Tuning a minibinder against Methanobrevibacter aminoacyl-tRNA hydrolase

A loop tryptophan marks this site on Methanobrevibacter aminoacyl-tRNA hydrolase, beside an exposed strand and a helix. An 80-residue minibinder pairs its fourth strand with that strand and lays its helix against the target's.

Target: MTTLEDTQKRLYVLISKDLPSVYGCVQGGHAVAQYLLEHPKQQWNNQYLIYLRADVNAWKKKLDKYCIDYSLFREPDLDNALTAIAVEDEGKMFRNLKLIE

Starting binder: PEDVAALADDEKSSLFRLSDDFEVKINAYLKDGRVIAFSLSIRYKDLLFDFYVILNGLTKEQVDEIAPGLARAIVDKANQ

A model of the two together, with the target as the first chain:
Amino acid sequence: MTTLEDTQKRLYVLISKDLPSVYGCVQGGHAVAQYLLEHPKQQWNNQYLIYLRADVNAWKKKLDKYCIDYSLFREPDLDNALTAIAVEDEGKMFRNLKLIE
Amino acid sequence: PEDVAALADDEKSSLFRLSDDFEVKINAYLKDGRVIAFSLSIRYKDLLFDFYVILNGLTKEQVDEIAPGLARAIVDKANQ
């Protein structure tokens, strides 16, 4: 029967504020892909991708401080800059971040 | 928080055939002419991925530009 543990969480995709929206959202796709590779489907089984603008370097430090598991993308063409983070969460810690526009 | 797509006043779709075995379909939900969410269906050979992407205020043209790149990124990893 259906296991619905995935109904409580979403995959939040944090996008560098320094990037144009279209380019940034594609960078987010790379972070999502890395997340899928690093986390078996049954652990993640949530199809929602919520795209947010963030200071990704500050958020990486924050996620590390809270011991939260995440995946990231560093763009070789931008000198390995951190461009996107993918993290499964309930969303409350991201409530003040703006959706990509 | 309600489903953002439930606020939509219009829907538009696109189909991208990136190769014989690689198809990307989107259905964009719009509010006041701007996309607030889109479904993303990716078919690559025998692999199928479905996502529901939440954002706020991109144009349909921008979403059409994002979707192929996003799909390619996912397929490249899944194919490894």

All structures and binding effects here are model predictions, and experiments might disagree. Mutated residues are the binder's, and the partners they touch are the target's. Each variant is built from and compared with the template, the best design so far.

1. Strand residue Ile54 touches target Tyr48, Ile50 and Leu99, loop residue Asn56 meets Leu99, and helix residue Lys77 hydrogen-bonds to Gln34. Is the I54W, N56A, K77E variant worth pursuing? Result: No, it is predicted to bind worse. Trp54 loses Leu99 and Glu77 loses the Gln34 bond, while Ala56 keeps its contacts. Either loss could matter.

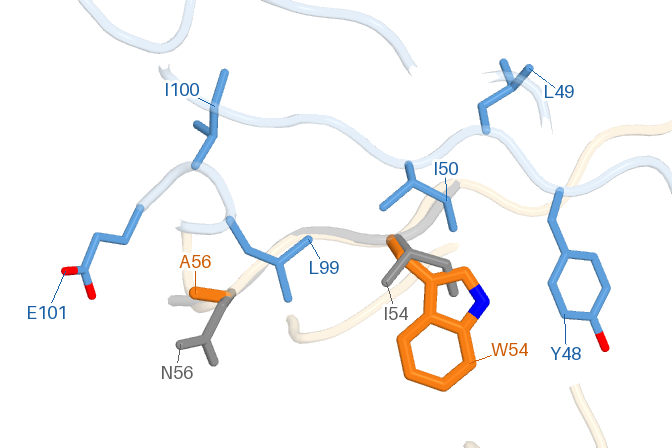
I54W and N56A, old side chains gray and new orange, with target Tyr48, Ile50 and Leu99 in blue. Here and below, any dashes link polar atoms that lie close in one sampled model; only those that persist from model to model count as bonds in the text.

2. Tyr52 and Ile54 both touch target Tyr48, and loop residue Leu55 grazes Ile100. If we swap in Y52K, I54L and L55V, does the hold change? Result: Yes, the modelled hold improves, and this becomes the template. Strand pairing persists, Val55 settles against Ile100, and binder Phe49, Asp50 and Ile74 gain contacts. Together the mutations may seat the binder better.

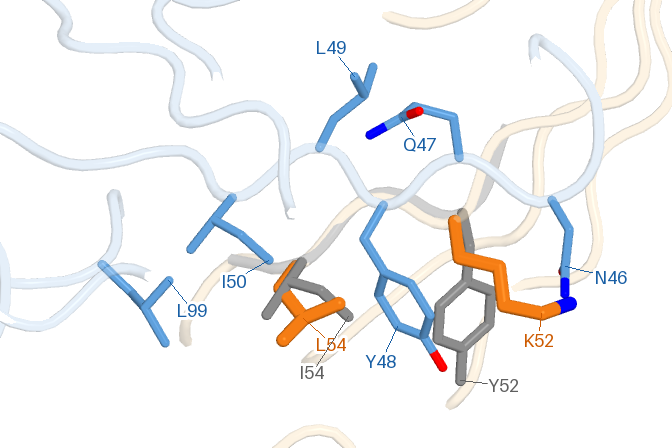
I54L and Y52K beside target Gln47, Tyr48 and Ile50.

3. Leu54 touches target Tyr48 and Ile50, helix residue Ile66 meets Val22 and Cys25, and Lys77 bonds to Gln34. Do L54E, I66F and K77Q reduce the hold? Result: Yes, the predicted hold is reduced. The Tyr48, Val22 and Gln34 contacts of these positions disappear, and Glu54 puts charge against nonpolar Ile50 and Leu99, probably a poor match.

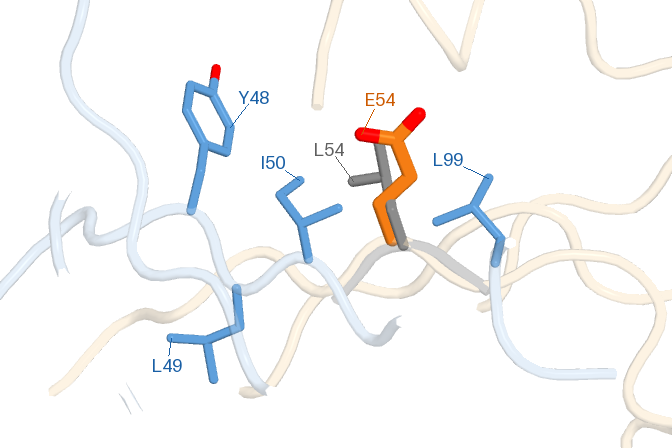
L54E beside target Tyr48, Ile50 and Leu99.

4. Strand residue Phe49 rests on target Leu36, Ile66 on Val22 and Cys25, and Lys77 on Ala33. Does the F49Q, I66V, K77E variant bind more tightly or more loosely? Result: More loosely, by prediction. Val66 keeps its partners, but Gln49 leaves Leu36 and Glu77 lacks the Gln34 bond, both plausible costs.

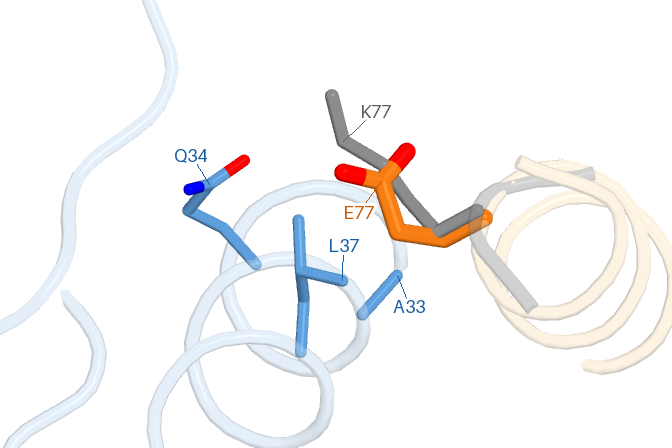
K77E near target Ala33, Gln34 and Leu37.

5. In the helix, Glu65 grazes target Val22, Ile66 lies against it, and Lys77 bonds to Gln34. Is binding diminished by E65Q, I66R and K77R? Result: Yes, predicted binding is greatly diminished. Arg77 keeps the bond and Arg66 reaches the Glu101 backbone, but binder Leu54 unpairs from Tyr51. A long, charged residue at 66 may pry the interface apart.

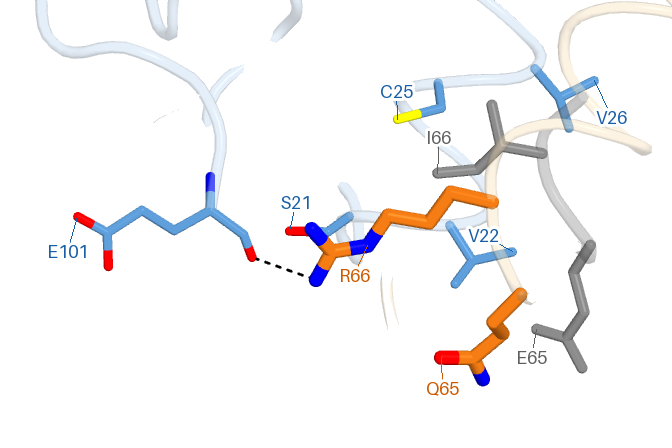
I66R and E65Q near target Val22, Cys25 and Glu101.

6. Lys52 and Leu54 touch target Tyr48, and helix residue Ala73 sits against His30. Is the K52Y, L54V, A73S variant worth pursuing? Result: No, it is expected to bind worse. Val54 trades Tyr48 for Leu99, Ser73 only skims the target helix, and binder Phe49 and Ile74 lose contacts. A hydroxyl may suit this close helix contact poorly.

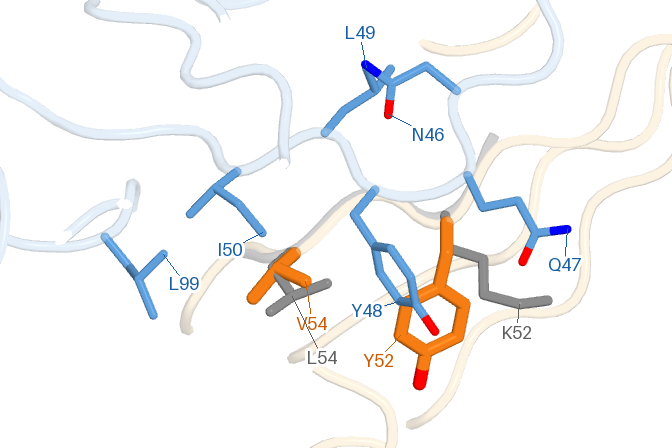
L54V and K52Y beside target Tyr48, Ile50 and Leu99.

7. Lys52 and Leu54 again start against target Tyr48, with Glu65 grazing Val22. If we swap in K52Y, L54V and E65V, does the hold change? Result: Yes, the computed hold improves, and this becomes the template. Val54 meets Ile50 and Leu99, and Val65 makes nonpolar contact with Val22. Comparison with variant 6 suggests that Val65 helps, Ser73 hurts, or both.

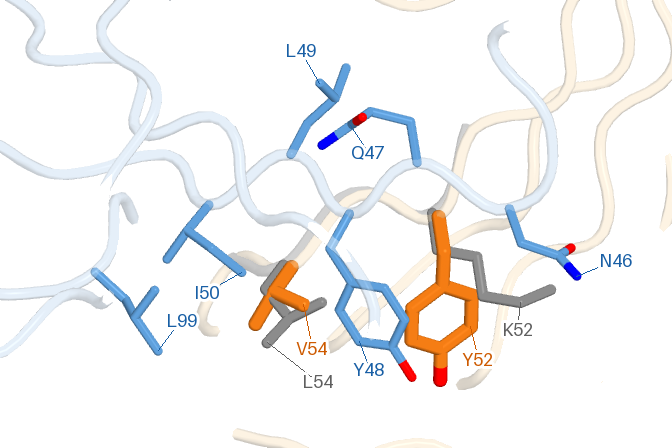
L54V and K52Y beside target Tyr48, Ile50 and Leu99.

8. Val4 has no steady partner, strand residue Asp50 makes backbone bonds to target Trp44, Asn46 and Gln47, and helix residue Gln62 touches Val22. Do V4P, D50N and Q62E reduce the hold? Result: No, the predicted hold is about the same, and the template stays. Glu62 keeps Val22, while Asn50 gives up the backbone bonds, suggesting that they are dispensable.

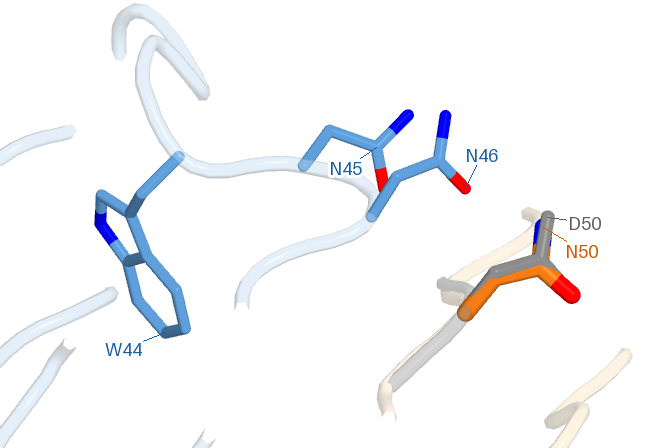
D50N near target Trp44, Asn45 and Asn46.

9. Tyr52 lies against target Tyr48, while in the loops Leu58 touches Glu101 and Gln80 grazes Leu37. Does the Y52W, L58M, Q80K variant bind more tightly or more loosely? Result: More loosely, in the model. Trp52 keeps its partners and Met58 adds Ser21 and Cys25, so the contacts do not explain the decline.

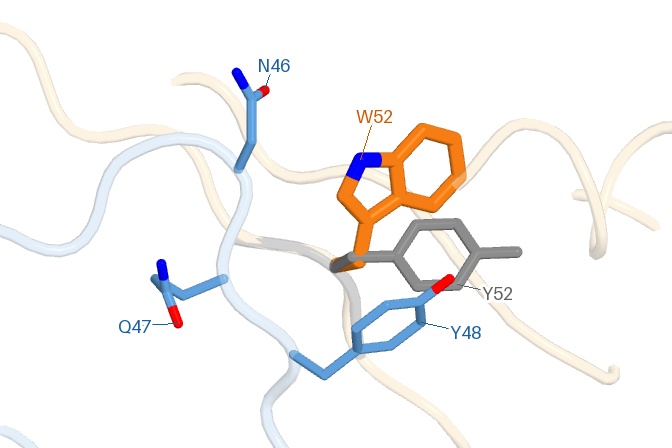
Y52W beside target Asn46, Gln47 and Tyr48.

10. Asp50 bonds to the target backbone, strand residue Phe51 nestles against Trp44, Gln47 and Leu49, and Val65 touches Val22. Is binding diminished by D50E, F51H and V65I? Result: Yes, computed binding is diminished. Glu50 loses the backbone bonds and His51 loses Gln47. Since variant 8 tolerates losing those bonds, the more polar ring at 51 is a likelier cause.

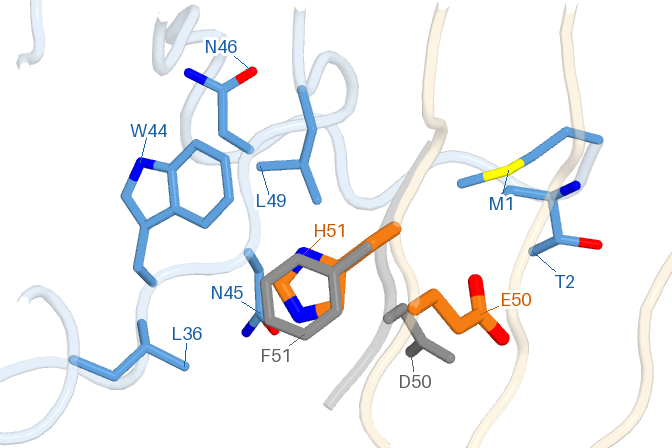
F51H and D50E near target Trp44, Asn46 and Leu49.

11. Phe51 touches target Trp44 and Leu49, helix residue Ile74 meets Ala33 and Leu36, and Lys77 bonds to Gln34. Is the F51D, I74F, K77G variant worth pursuing? Result: No, it is predicted to bind far worse. The binder cannot be placed reliably, so its contacts are unknown. Buried charge, crowding and a helix-loosening glycine are all possible causes.

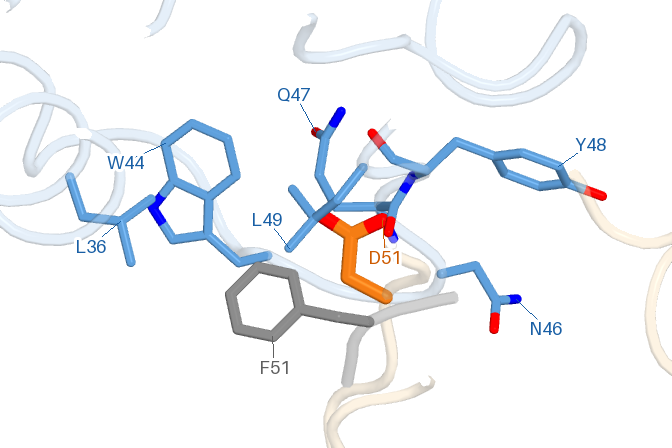
F51D laid onto the template's pose, near target Leu36, Trp44 and Leu49.

12. Ala6 and Glu23 lack steady partners, and Gln62 touches target Val22. If we swap in A6E, E23K and Q62E, does the hold change? Result: Not really; predicted binding is similar, and the template stays. Glu6 and Lys23 remain unengaged, and Glu62 still meets Val22, probably because it resembles glutamine in shape.

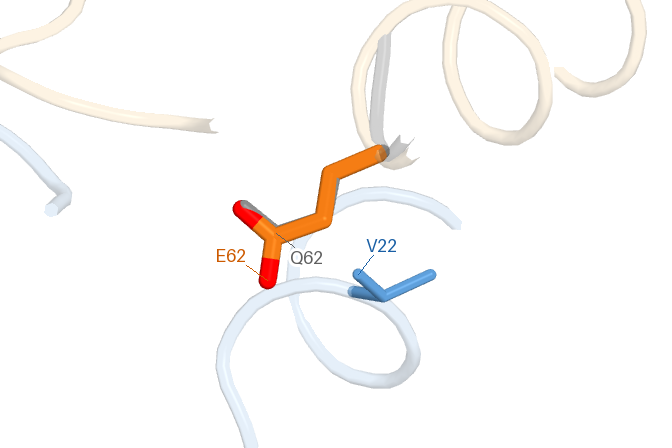
Q62E beside target Val22.

13. Terminal Pro1 touches target Arg10, Asp50 bonds to the backbone around Asn46, and Tyr52 lies against Tyr48. Do P1W, D50N and Y52S reduce the hold? Result: Yes, the modelled hold is reduced. Trp1 shifts to Ile50, and binder Phe49 leaves Leu36. Ser52 still touches Tyr48 but offers less surface. With D50N tolerated in variant 8, suspicion falls on the other mutations.

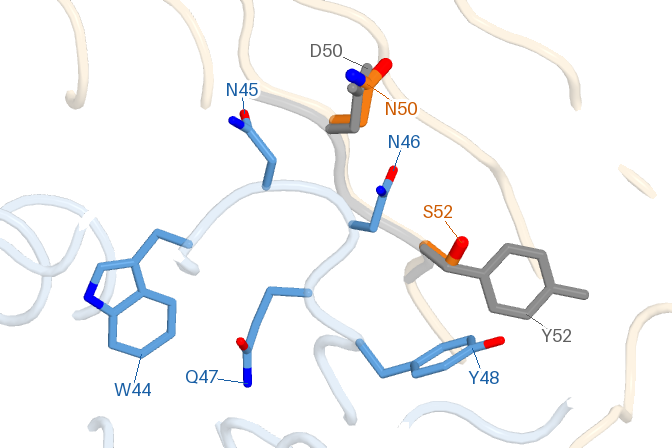
D50N and Y52S near target Trp44, Asn46 and Tyr48.

14. Phe51 touches target Trp44 and Leu49, Gln62 meets Val22, and helix residue Leu70 covers Gly29 and Val32. Does the F51H, Q62F, L70Y variant bind more tightly or more loosely? Result: Far more loosely, by prediction. No dependable arrangement emerges. Polar groups at 51 and 70 may disrupt nonpolar packing, though Phe62 could contribute.

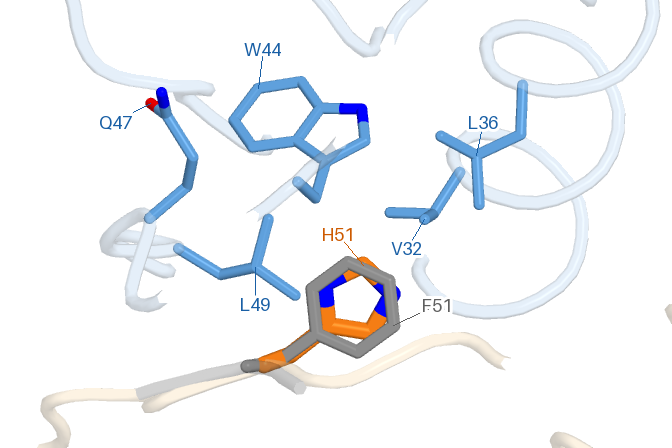
F51H near target Leu36, Trp44 and Leu49.

15. Ile26 has no steady partner, Val55 touches target Tyr51, and Ala73 meets His30. Is binding diminished by I26V, V55L and A73S? Result: Yes, expected binding is diminished. Leu55 and Ser73 merely brush their partners. Binder Phe49 and Ile74 lose contacts as in variant 6, again hinting that serine unsettles the helix packing.

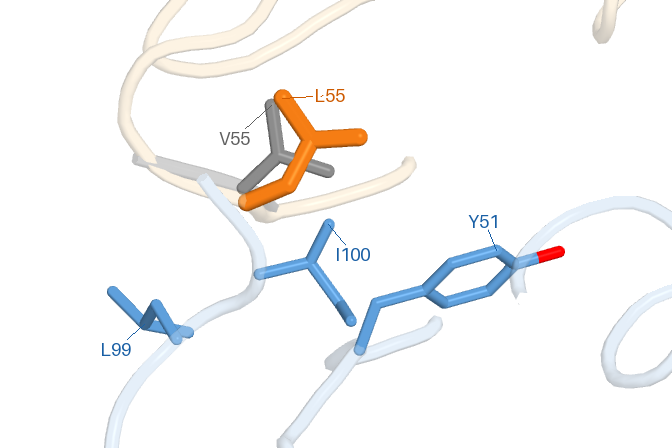
V55L beside target Tyr51, Leu99 and Ile100.

16. Pro1 touches target Arg10, Glu2 grazes it, and Asn56 meets Leu99 while bonding to the Ile100 backbone. Is the P1F, E2Q, N56M variant worth pursuing? Result: No, it is predicted to bind far worse. Met56 keeps its contacts, Phe1 moves to Tyr48, and binder Phe51 leaves Trp44. That loss may contribute, but the contacts hardly explain so large a drop.

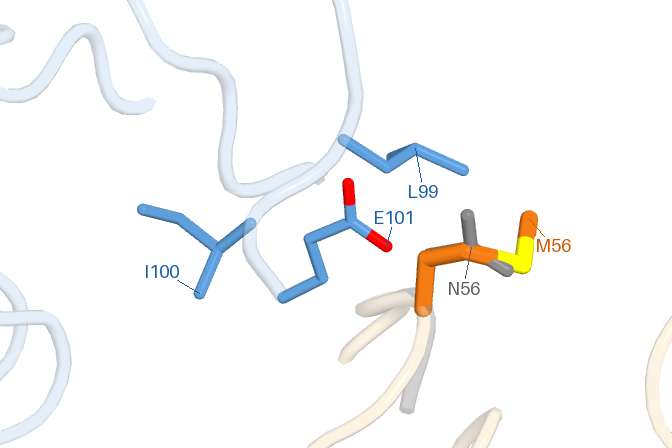
N56M beside target Leu99, Ile100 and Glu101.

17. Phe51 touches target Trp44, Gln47 and Leu49, Leu70 covers Gly29 and Val32, and Ala73 meets His30. If we swap in F51M, L70F and A73V, does the hold change? Result: Yes, the computed hold weakens. Phe70 adds Leu49 and Val73 keeps His30, but Met51 retains only Leu49. Lost aromatic packing or extra bulk between the helices may be responsible.

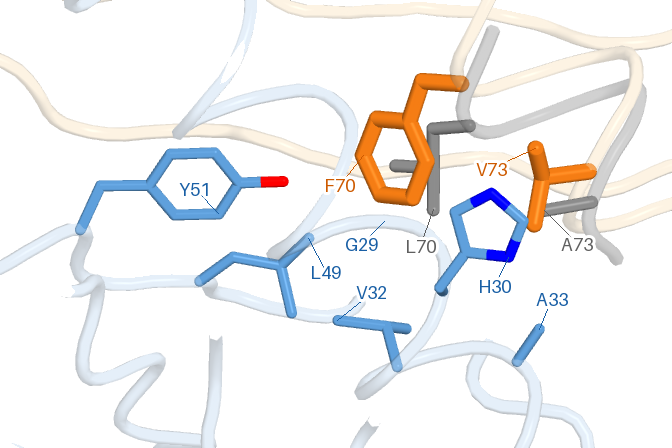
L70F and A73V near target Gly29, His30, Val32 and Leu49.

18. Asp50 bonds to the target backbone, Val54 touches Ile50 and Leu99, and Ile66 meets Val22 and Cys25. Do D50F, V54I and I66M reduce the hold? Result: Yes, the predicted hold falls sharply. Ile54 keeps its partners, Phe50 makes altered backbone bonds, and Met66 trades Val22 for Tyr51, which binder Val55 loses. Methionine may be intruding there, though its effect is not isolated.

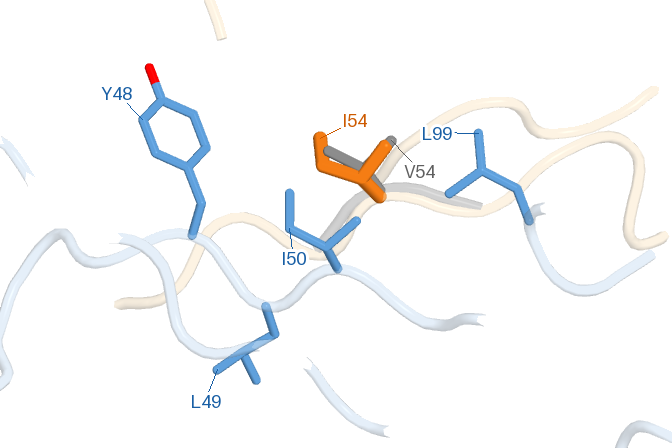
V54I beside target Tyr48, Ile50 and Leu99.

The best design is variant 7, which differs from the start by I54V, L55V and E65V. It is predicted to bind far better than the starting binder, with a confidently modelled interface.

Final binder: PEDVAALADDEKSSLFRLSDDFEVKINAYLKDGRVIAFSLSIRYKDLLFDFYVVVNGLTKEQVDVIAPGLARAIVDKANQ

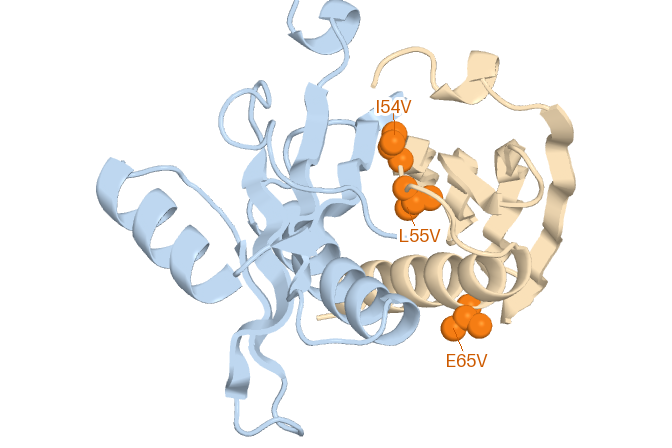
The final complex, target pale blue and binder pale orange, with side chains that differ from the start as orange spheres.

The predictions favor a binder strand whose residues 52 and 54 pair with the backbone of target Gln47, Leu49 and Tyr51. Along it, they favor phenylalanines at 49 and 51 around target Trp44, tyrosine or lysine at 52 against Tyr48, and compact nonpolar residues at 53 to 55. On the binder helix, they favor Val65 and Ile66 against target Val22, Leu70 over Gly29, a small Ala73 against His30, Ile74 beside Ala33, and Lys77 bonding to Gln34.

Because the mutations come in groups, these preferences are inferences. Predicted binding tolerates Asn50 and Glu62 in the binder. It declines in variants that replace Phe51, put charge at 54 or 66, enlarge 70 or 73, or give up the hydrogen bond at 77, so those are the changes to avoid.